# Mutating a minibinder against a Vibrio TonB C-terminal domain-containing protein

The target is a TonB C-terminal domain-containing protein from Vibrio.

Target sequence: MKAFYIFLFMISPALADDSQVNPIAKKIKSQIVKKLDNSSIDYKGFCDVTIEMRHSDTRAKVHRVRTSGDRKLCNFAKKTVKVGKTYKYKFPEKFIRLHITPT

Starting binder sequence: SLVLIVDDDGEVREYDIDAMYRNGESSHVMTYVLGGLFEMAERVRDERAKRRIFALADRAEEVLDELDETGDESLIEEFYNLLREIVRELQAQ

The two are predicted to dock like this:
């Protein structure tokens, strides 16, 4: 009897970041990536961006931006995400986590 | 036009819209001030005034986004005209 190990390639739906489920995160990541594609920045590795949001009754405001990773890439991401920017929101997610990679 | 914005630490900062225009403030400062005006608009009780102010703020946001993408400096004056209108409406409340 042949032991068939179906190696279930468990493509875990490991979310790389919140941009896959949070519309505000998607907008912010898209803006960063678009501006990176239009720039000539020489960067390596990745940048993890944590955005702390504050919520009013109708809008989510960028309160603080923290980054960890490649210095040039993270500085670019931090300049792109502006403190005080607001977004209409459906769910008041306090933190948005983005993983920015070169491509 | 003067506007007082309370930051999240409780500190009050005063912004003179005309001085911001003269000094050529960065898009970060422009964005921050507009965010503060959105928060003030939320507290407006007169629903007609609130709708007018939000419409102006939404337009100012569009203008600022376009300025950021294009660098079209003619948009700076339009942005500050919208800010002045927002402040004027808020002061009437």
């Amino acid at each position: 009897m042949k032991a068939f190990y179906i190696f279930l390639f468990m493509i875990s739906p490991a979310l790389a970041d919140d941009s896959q489920v949070n519309p505000i995160a998607k907008k912010i990541k898209s803006q960063i990536v678009k501006k990176l594609d239009n720039s000539s920045i020489d960067y390596k590795g990745f940048c993890d961006v944590t955005i702390e949001m504050r919520h009013s009754d109708t809008r989510a405001k960028v309160h603080r931006v923290r980054t960890s990773g490649d210095r040039k890439l993270c500085n670019f991401a931090k300049k792109t995400v502006k403190v005080g920017k607001t977004y209409k929101y459906k769910f008041p997610e306090k933190f948005i986590r983005l993983h920015i990679t070169p491509t | 036009s003067l506007v007082l914005i309370v930051d999240d630490d409780g500190e009050v900062r005063e912004y003179d819209i005309d001085a911001m225009y003269r000094n050529g403030e960065s898009s970060h400062v422009m964005t921050y001030v507009l965010g503060g005006l959105f928060e003030m608009a939320e507290r407006v009780r007169d629903e007609r005034a609130k709708r007018r102010i939000f419409a102006l703020a939404d337009r100012a946001e569009e203008v600022l986004d376009e300025l950021d993408e294009t660098g079209d400096e003619s948009l700076i004056e339009e942005f500050y005209n919208l800010l002045r209108e927002i402040v004027r409406e808020l002061q009437a409340q």

All structures and binding outcomes here are computed predictions, with no laboratory measurement behind them.

## Candidate 1: S27→W

S27→W, in binder helix 2, gives a large predicted loss. The serine only grazes target K82, and with tryptophan the binder can no longer be placed reliably on the target. There may be too little room for such a bulky ring. The starting design remains the parent sequence.

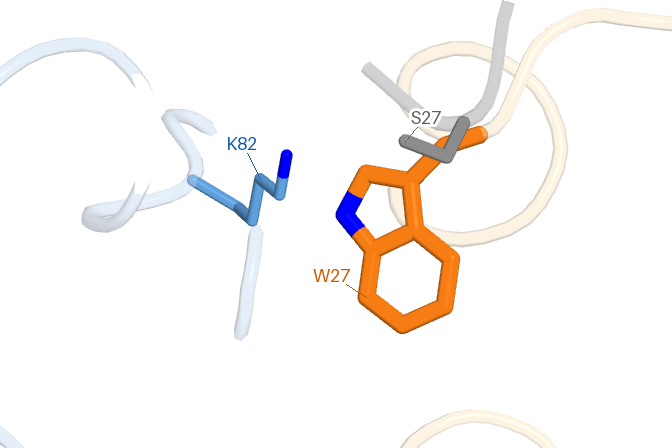
S27→W beside target K82, with the old side chain in gray, the new one in orange and the target residue in blue. Here and below, any dashes link polar atoms that lie close in one sampled model; the discussion ignores those that don't recur across predictions.

## Candidate 2: D58→E

D58→E, in helix 3, is predicted to strengthen binding. The aspartate forms a salt bridge with target R59, whereas the glutamate pairs with target K88, probably because its extra methylene extends the charge's reach. Elsewhere, binder D8 stops resting against target R54. E58 joins the parent sequence.

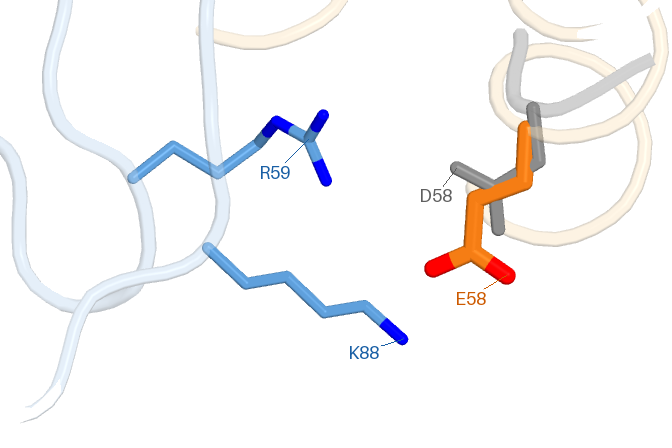
D58→E with target R59 and K88.

## Candidate 3: E58→Y

For E58→Y, the predicted effect is negative. Tyrosine lies against target K88 but cannot reproduce the salt bridge, which likely explains the loss. Binder E42 also loses its packing with target S56. The parent sequence keeps E58.

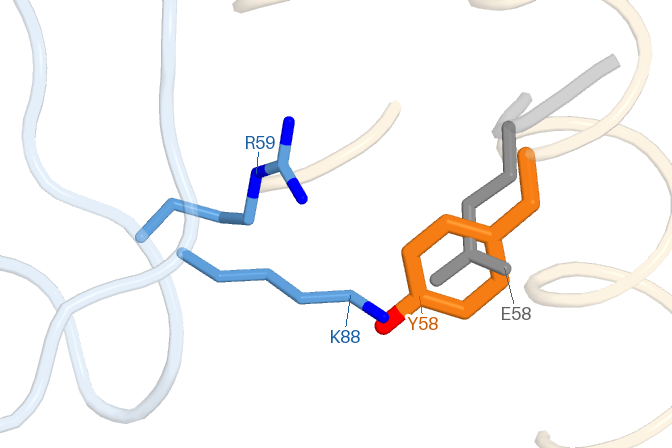
E58→Y near target R59 and K88.

## Candidate 4: E58→M

With E58→M, the binder is predicted to bind more weakly. The salt bridge to target K88 gives way to a faint contact, and binder E42 again stops packing against target S56. Both an aromatic and a flexible neutral side chain fall short, suggesting that the charge matters. E58 stays.

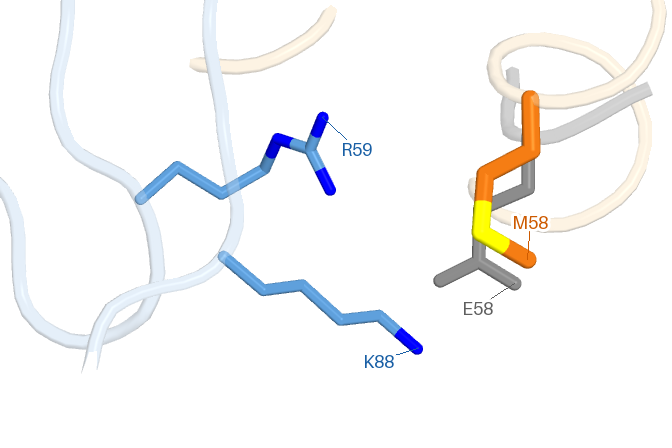
E58→M alongside target R59 and K88.

## Candidate 5: E42→Y

E42→Y, in helix 2, is predicted to weaken binding sharply and is discarded. The glutamate nestles against a target loop, hydrogen bonding to S56, T58 and the T58 backbone despite the nearby negative charge of D57. The tyrosine variant has no dependable binding geometry. Its ring probably cannot fit the loop or replace the carboxylate's hydrogen bonds.

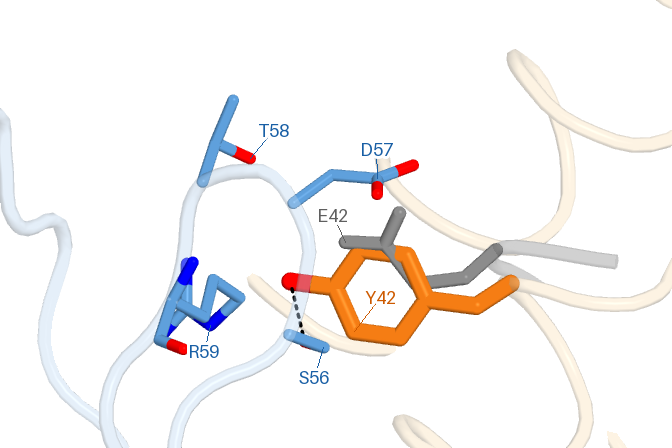
E42→Y with target S56, D57, T58 and R59.

## Candidate 6: F38→Y

A large predicted loss follows F38→Y in helix 2. Both rings lie against target R59, so the contacts do not explain the difference. One possibility is that the added hydroxyl lacks space or a hydrogen-bonding partner. F38 is retained.

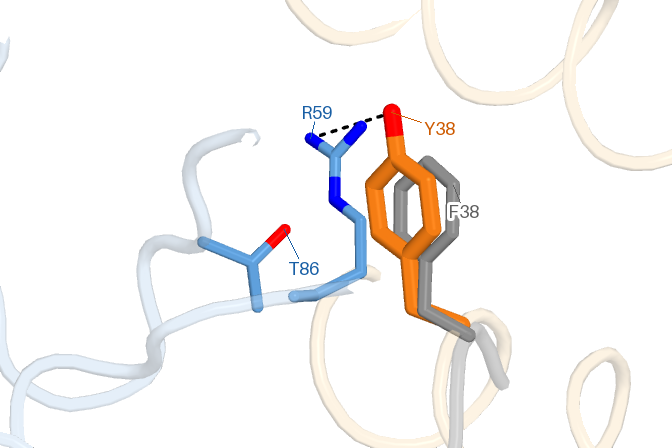
F38→Y near target R59 and T86.

## Candidate 7: E39→D

E39→D, also in helix 2, brings a predicted gain. Glutamate both packs against target K61 and forms a salt bridge with it, while aspartate keeps only the bridge. Binder E61 also gains a hydrogen bond to target T86. The shorter acid may make the same charge pair while giving up less flexibility. The parent sequence now carries D39 and E58.

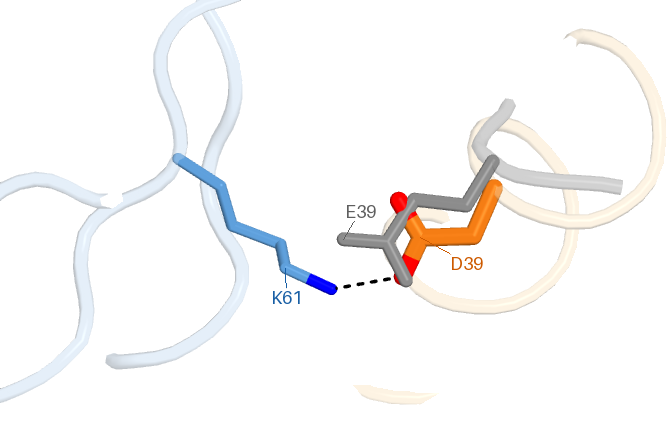
E39→D beside target K61.

## Candidate 8: Y21→R

Y21→R, in helix 1, leaves predicted binding essentially unchanged. Neither side chain makes a lasting contact with the target, which fits a position outside the interface. The mutation is not carried forward.

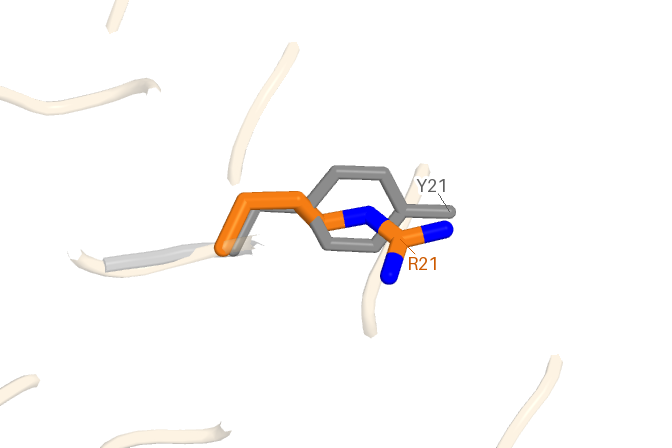
Y21→R, with no target residue close enough to be drawn.

## Candidate 9: F54→L

The predicted effect of F54→L, in helix 3, is negative. Phenylalanine just brushes target T58, and leucine has no persistent target contact. The loss comes even though binder D8 gains a salt bridge with target R54 and binder T31 gains packing with target G84. The contacts offer little explanation, though the ring might help support the binder's own helices. F54 stays.

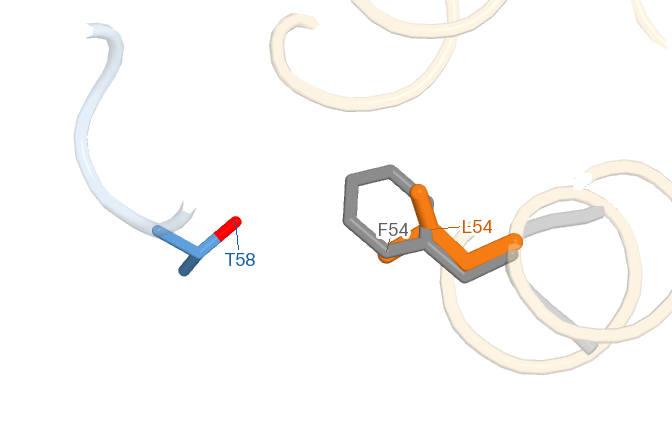
F54→L near target T58.

## Candidate 10: E69→D

E69→D, in helix 3, is predicted to be roughly neutral. The salt bridge with target K34 fades to a marginal contact, while binder D8 gains a bridge to target R54. Either these changes offset each other or the K34 pairing contributes little. The parent sequence is unchanged.

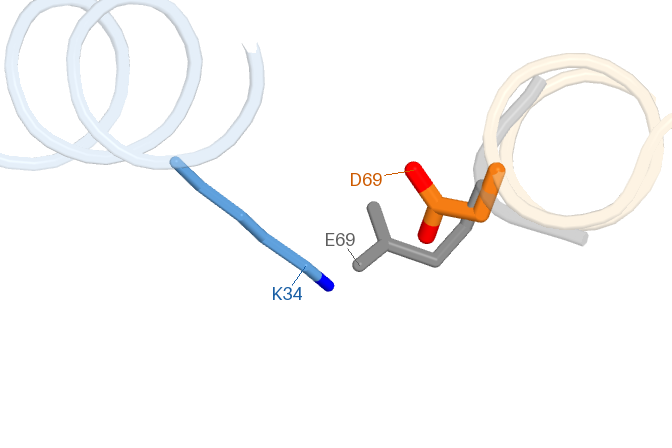
E69→D beside target K34.

## Candidate 11: E69→M

With E69→M, predicted binding stays about level. Methionine leans against target K34 in place of the salt bridge, and binder G35 gains a backbone hydrogen bond to target K61. Since both shortening the acid and removing its charge are tolerated, this bridge appears dispensable. E69 remains in the parent sequence.

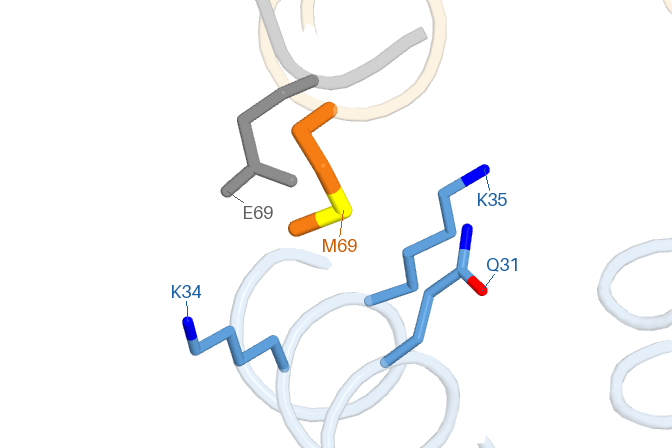
E69→M with target Q31, K34 and K35.

## Candidate 12: E61→D

The candidate with E61→D, in helix 3, is predicted to bind more tightly. Glutamate's salt bridge with target R59 and hydrogen bond to target T86 are exchanged for a bridge from aspartate to target K85. Binder D8 also picks up a bridge to target R54. The shorter acid may be better placed beside K85, although the change at D8 could contribute. D61 joins D39 and E58 in the parent sequence.

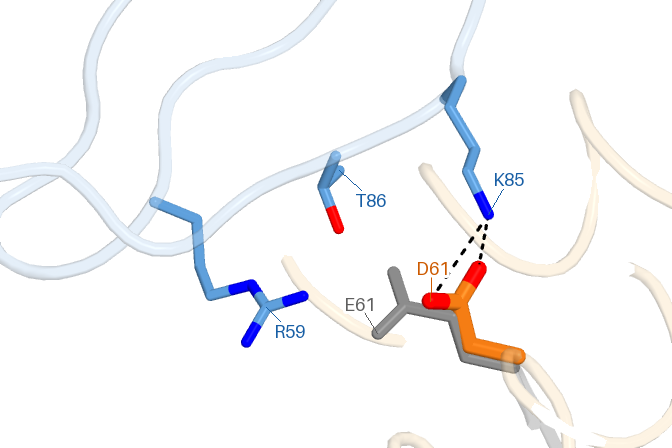
E61→D with target R59, K85 and T86.

## Candidate 13: D8→M

D8→M, in a binder loop, has little predicted effect. Aspartate sits against target R54 and H63, forming a salt bridge with the former and a hydrogen bond with the latter. Methionine instead makes a backbone hydrogen bond to R54 and lies along target K61, V62 and H63. The new packing may compensate for the lost polar contacts. D8 is kept.

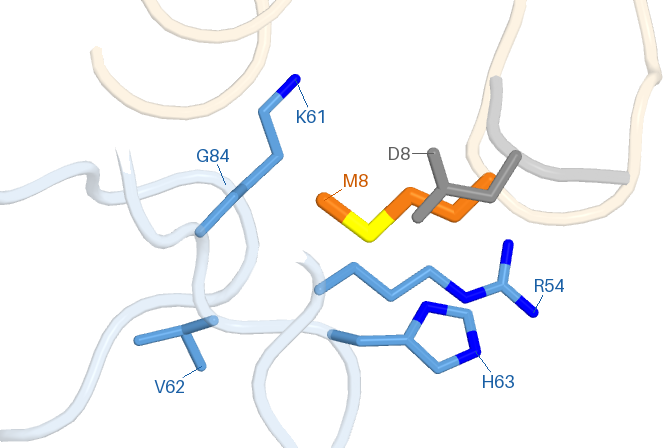
D8→M with target R54, K61, V62, H63 and G84.

## Candidate 14: E42→T

For E42→T, the predicted effect is strongly negative. In the parent sequence, this helix 2 glutamate fits against target S56 and T58 and hydrogen bonds to T58 and the backbone of D57 and T58. Threonine manages only a glancing contact with S56. Taken with the tyrosine result, this suggests that the loop needs a carboxylate with glutamate's reach. E42 stays.

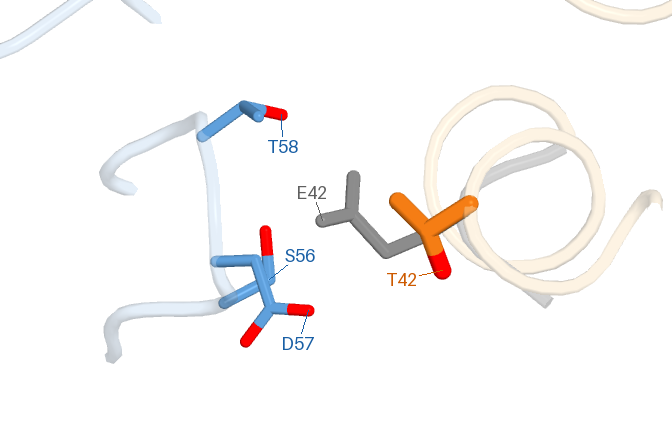
E42→T near target S56, D57 and T58.

## Candidate 15: T31→D

T31→D, in helix 2, produces a large predicted loss and is dropped. Threonine is tucked against target K82 and K85, whereas the aspartate variant yields no trustworthy model of the complex. Lysines have long hydrocarbon stems as well as charged tips, so an acid placed against them may shed water without finding a charge partner.

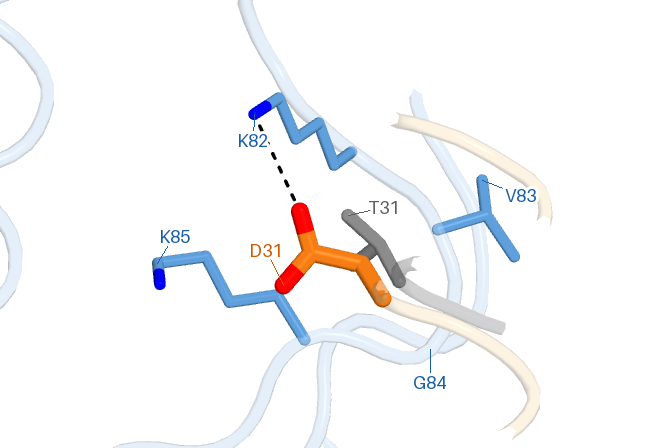
T31→D with target K82, V83, G84 and K85.

## Candidate 16: D8→E

Predicted binding holds about steady with D8→E. The longer loop residue keeps the salt bridge with target R54 and the packing with target H63, but loses the H63 hydrogen bond and the R54 packing. Together with the methionine result, this points to an adaptable position. The parent sequence retains D8.

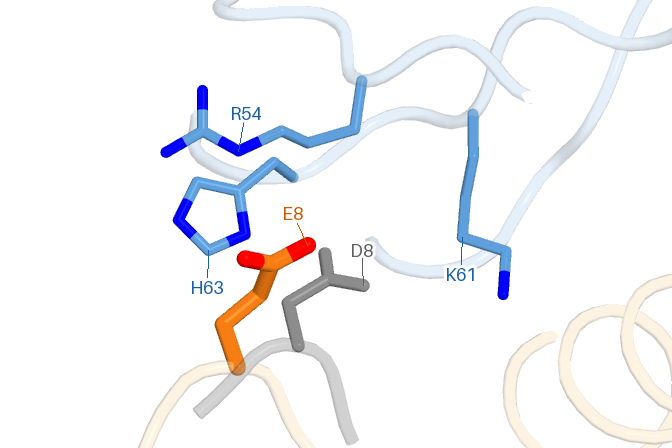
D8→E alongside target R54, K61 and H63.

## Candidate 17: Y32→F

Y32→F, in helix 2, makes no appreciable difference to predicted binding. Tyrosine rests against target V83, while phenylalanine only skims target V83 and G84. The hydroxyl seems to add little here. The mutation is not adopted.

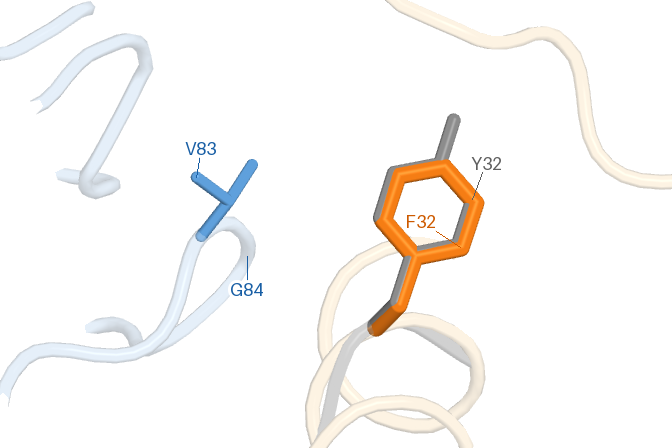
Y32→F near target V83 and G84.

## The final design and what the predictions favor

The best design combines E39→D, D58→E and E61→D. It is predicted to bind far more tightly than the starting design, and its interface is modelled with confidence.

Final binder sequence: SLVLIVDDDGEVREYDIDAMYRNGESSHVMTYVLGGLFDMAERVRDERAKRRIFALAERADEVLDELDETGDESLIEEFYNLLREIVRELQAQ

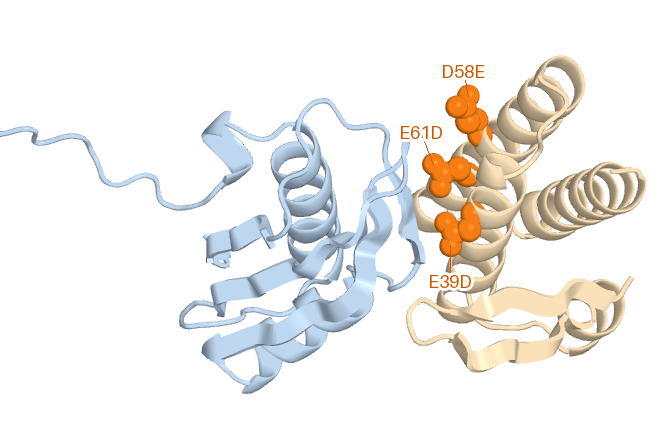
The final complex, with the target in pale blue, the binder in pale orange and the side chains from E39→D, D58→E and E61→D as orange spheres.

Against this lysine- and arginine-rich surface, the predictions favor acids whose length suits each position. Aspartate is preferred over glutamate at binder position 39, facing target K61, and at binder position 61, facing target K85. Glutamate is preferred at position 58, where it bridges both target R59 and K88 in the final model. Binder E42 appears especially important, hydrogen bonding to the target loop around D57 and T58.

Binder D65 pairs with target K85, binder D68 with target K35 and K82, and binder H28 contacts target K79 and K82, but their importance is untested. Binder positions 8, 21, 32 and 69 tolerate the substitutions tried without a predicted gain.

Negative charge does not suit every position. The predictions favor keeping the binder's small, neutral S27 and T31 beside target K82, along with phenylalanine at binder positions 38 and 54. They argue against a bulky ring at 27, aspartate at 31, an added hydroxyl at 38, leucine at 54, and neutral replacements for the glutamates at 42 and 58.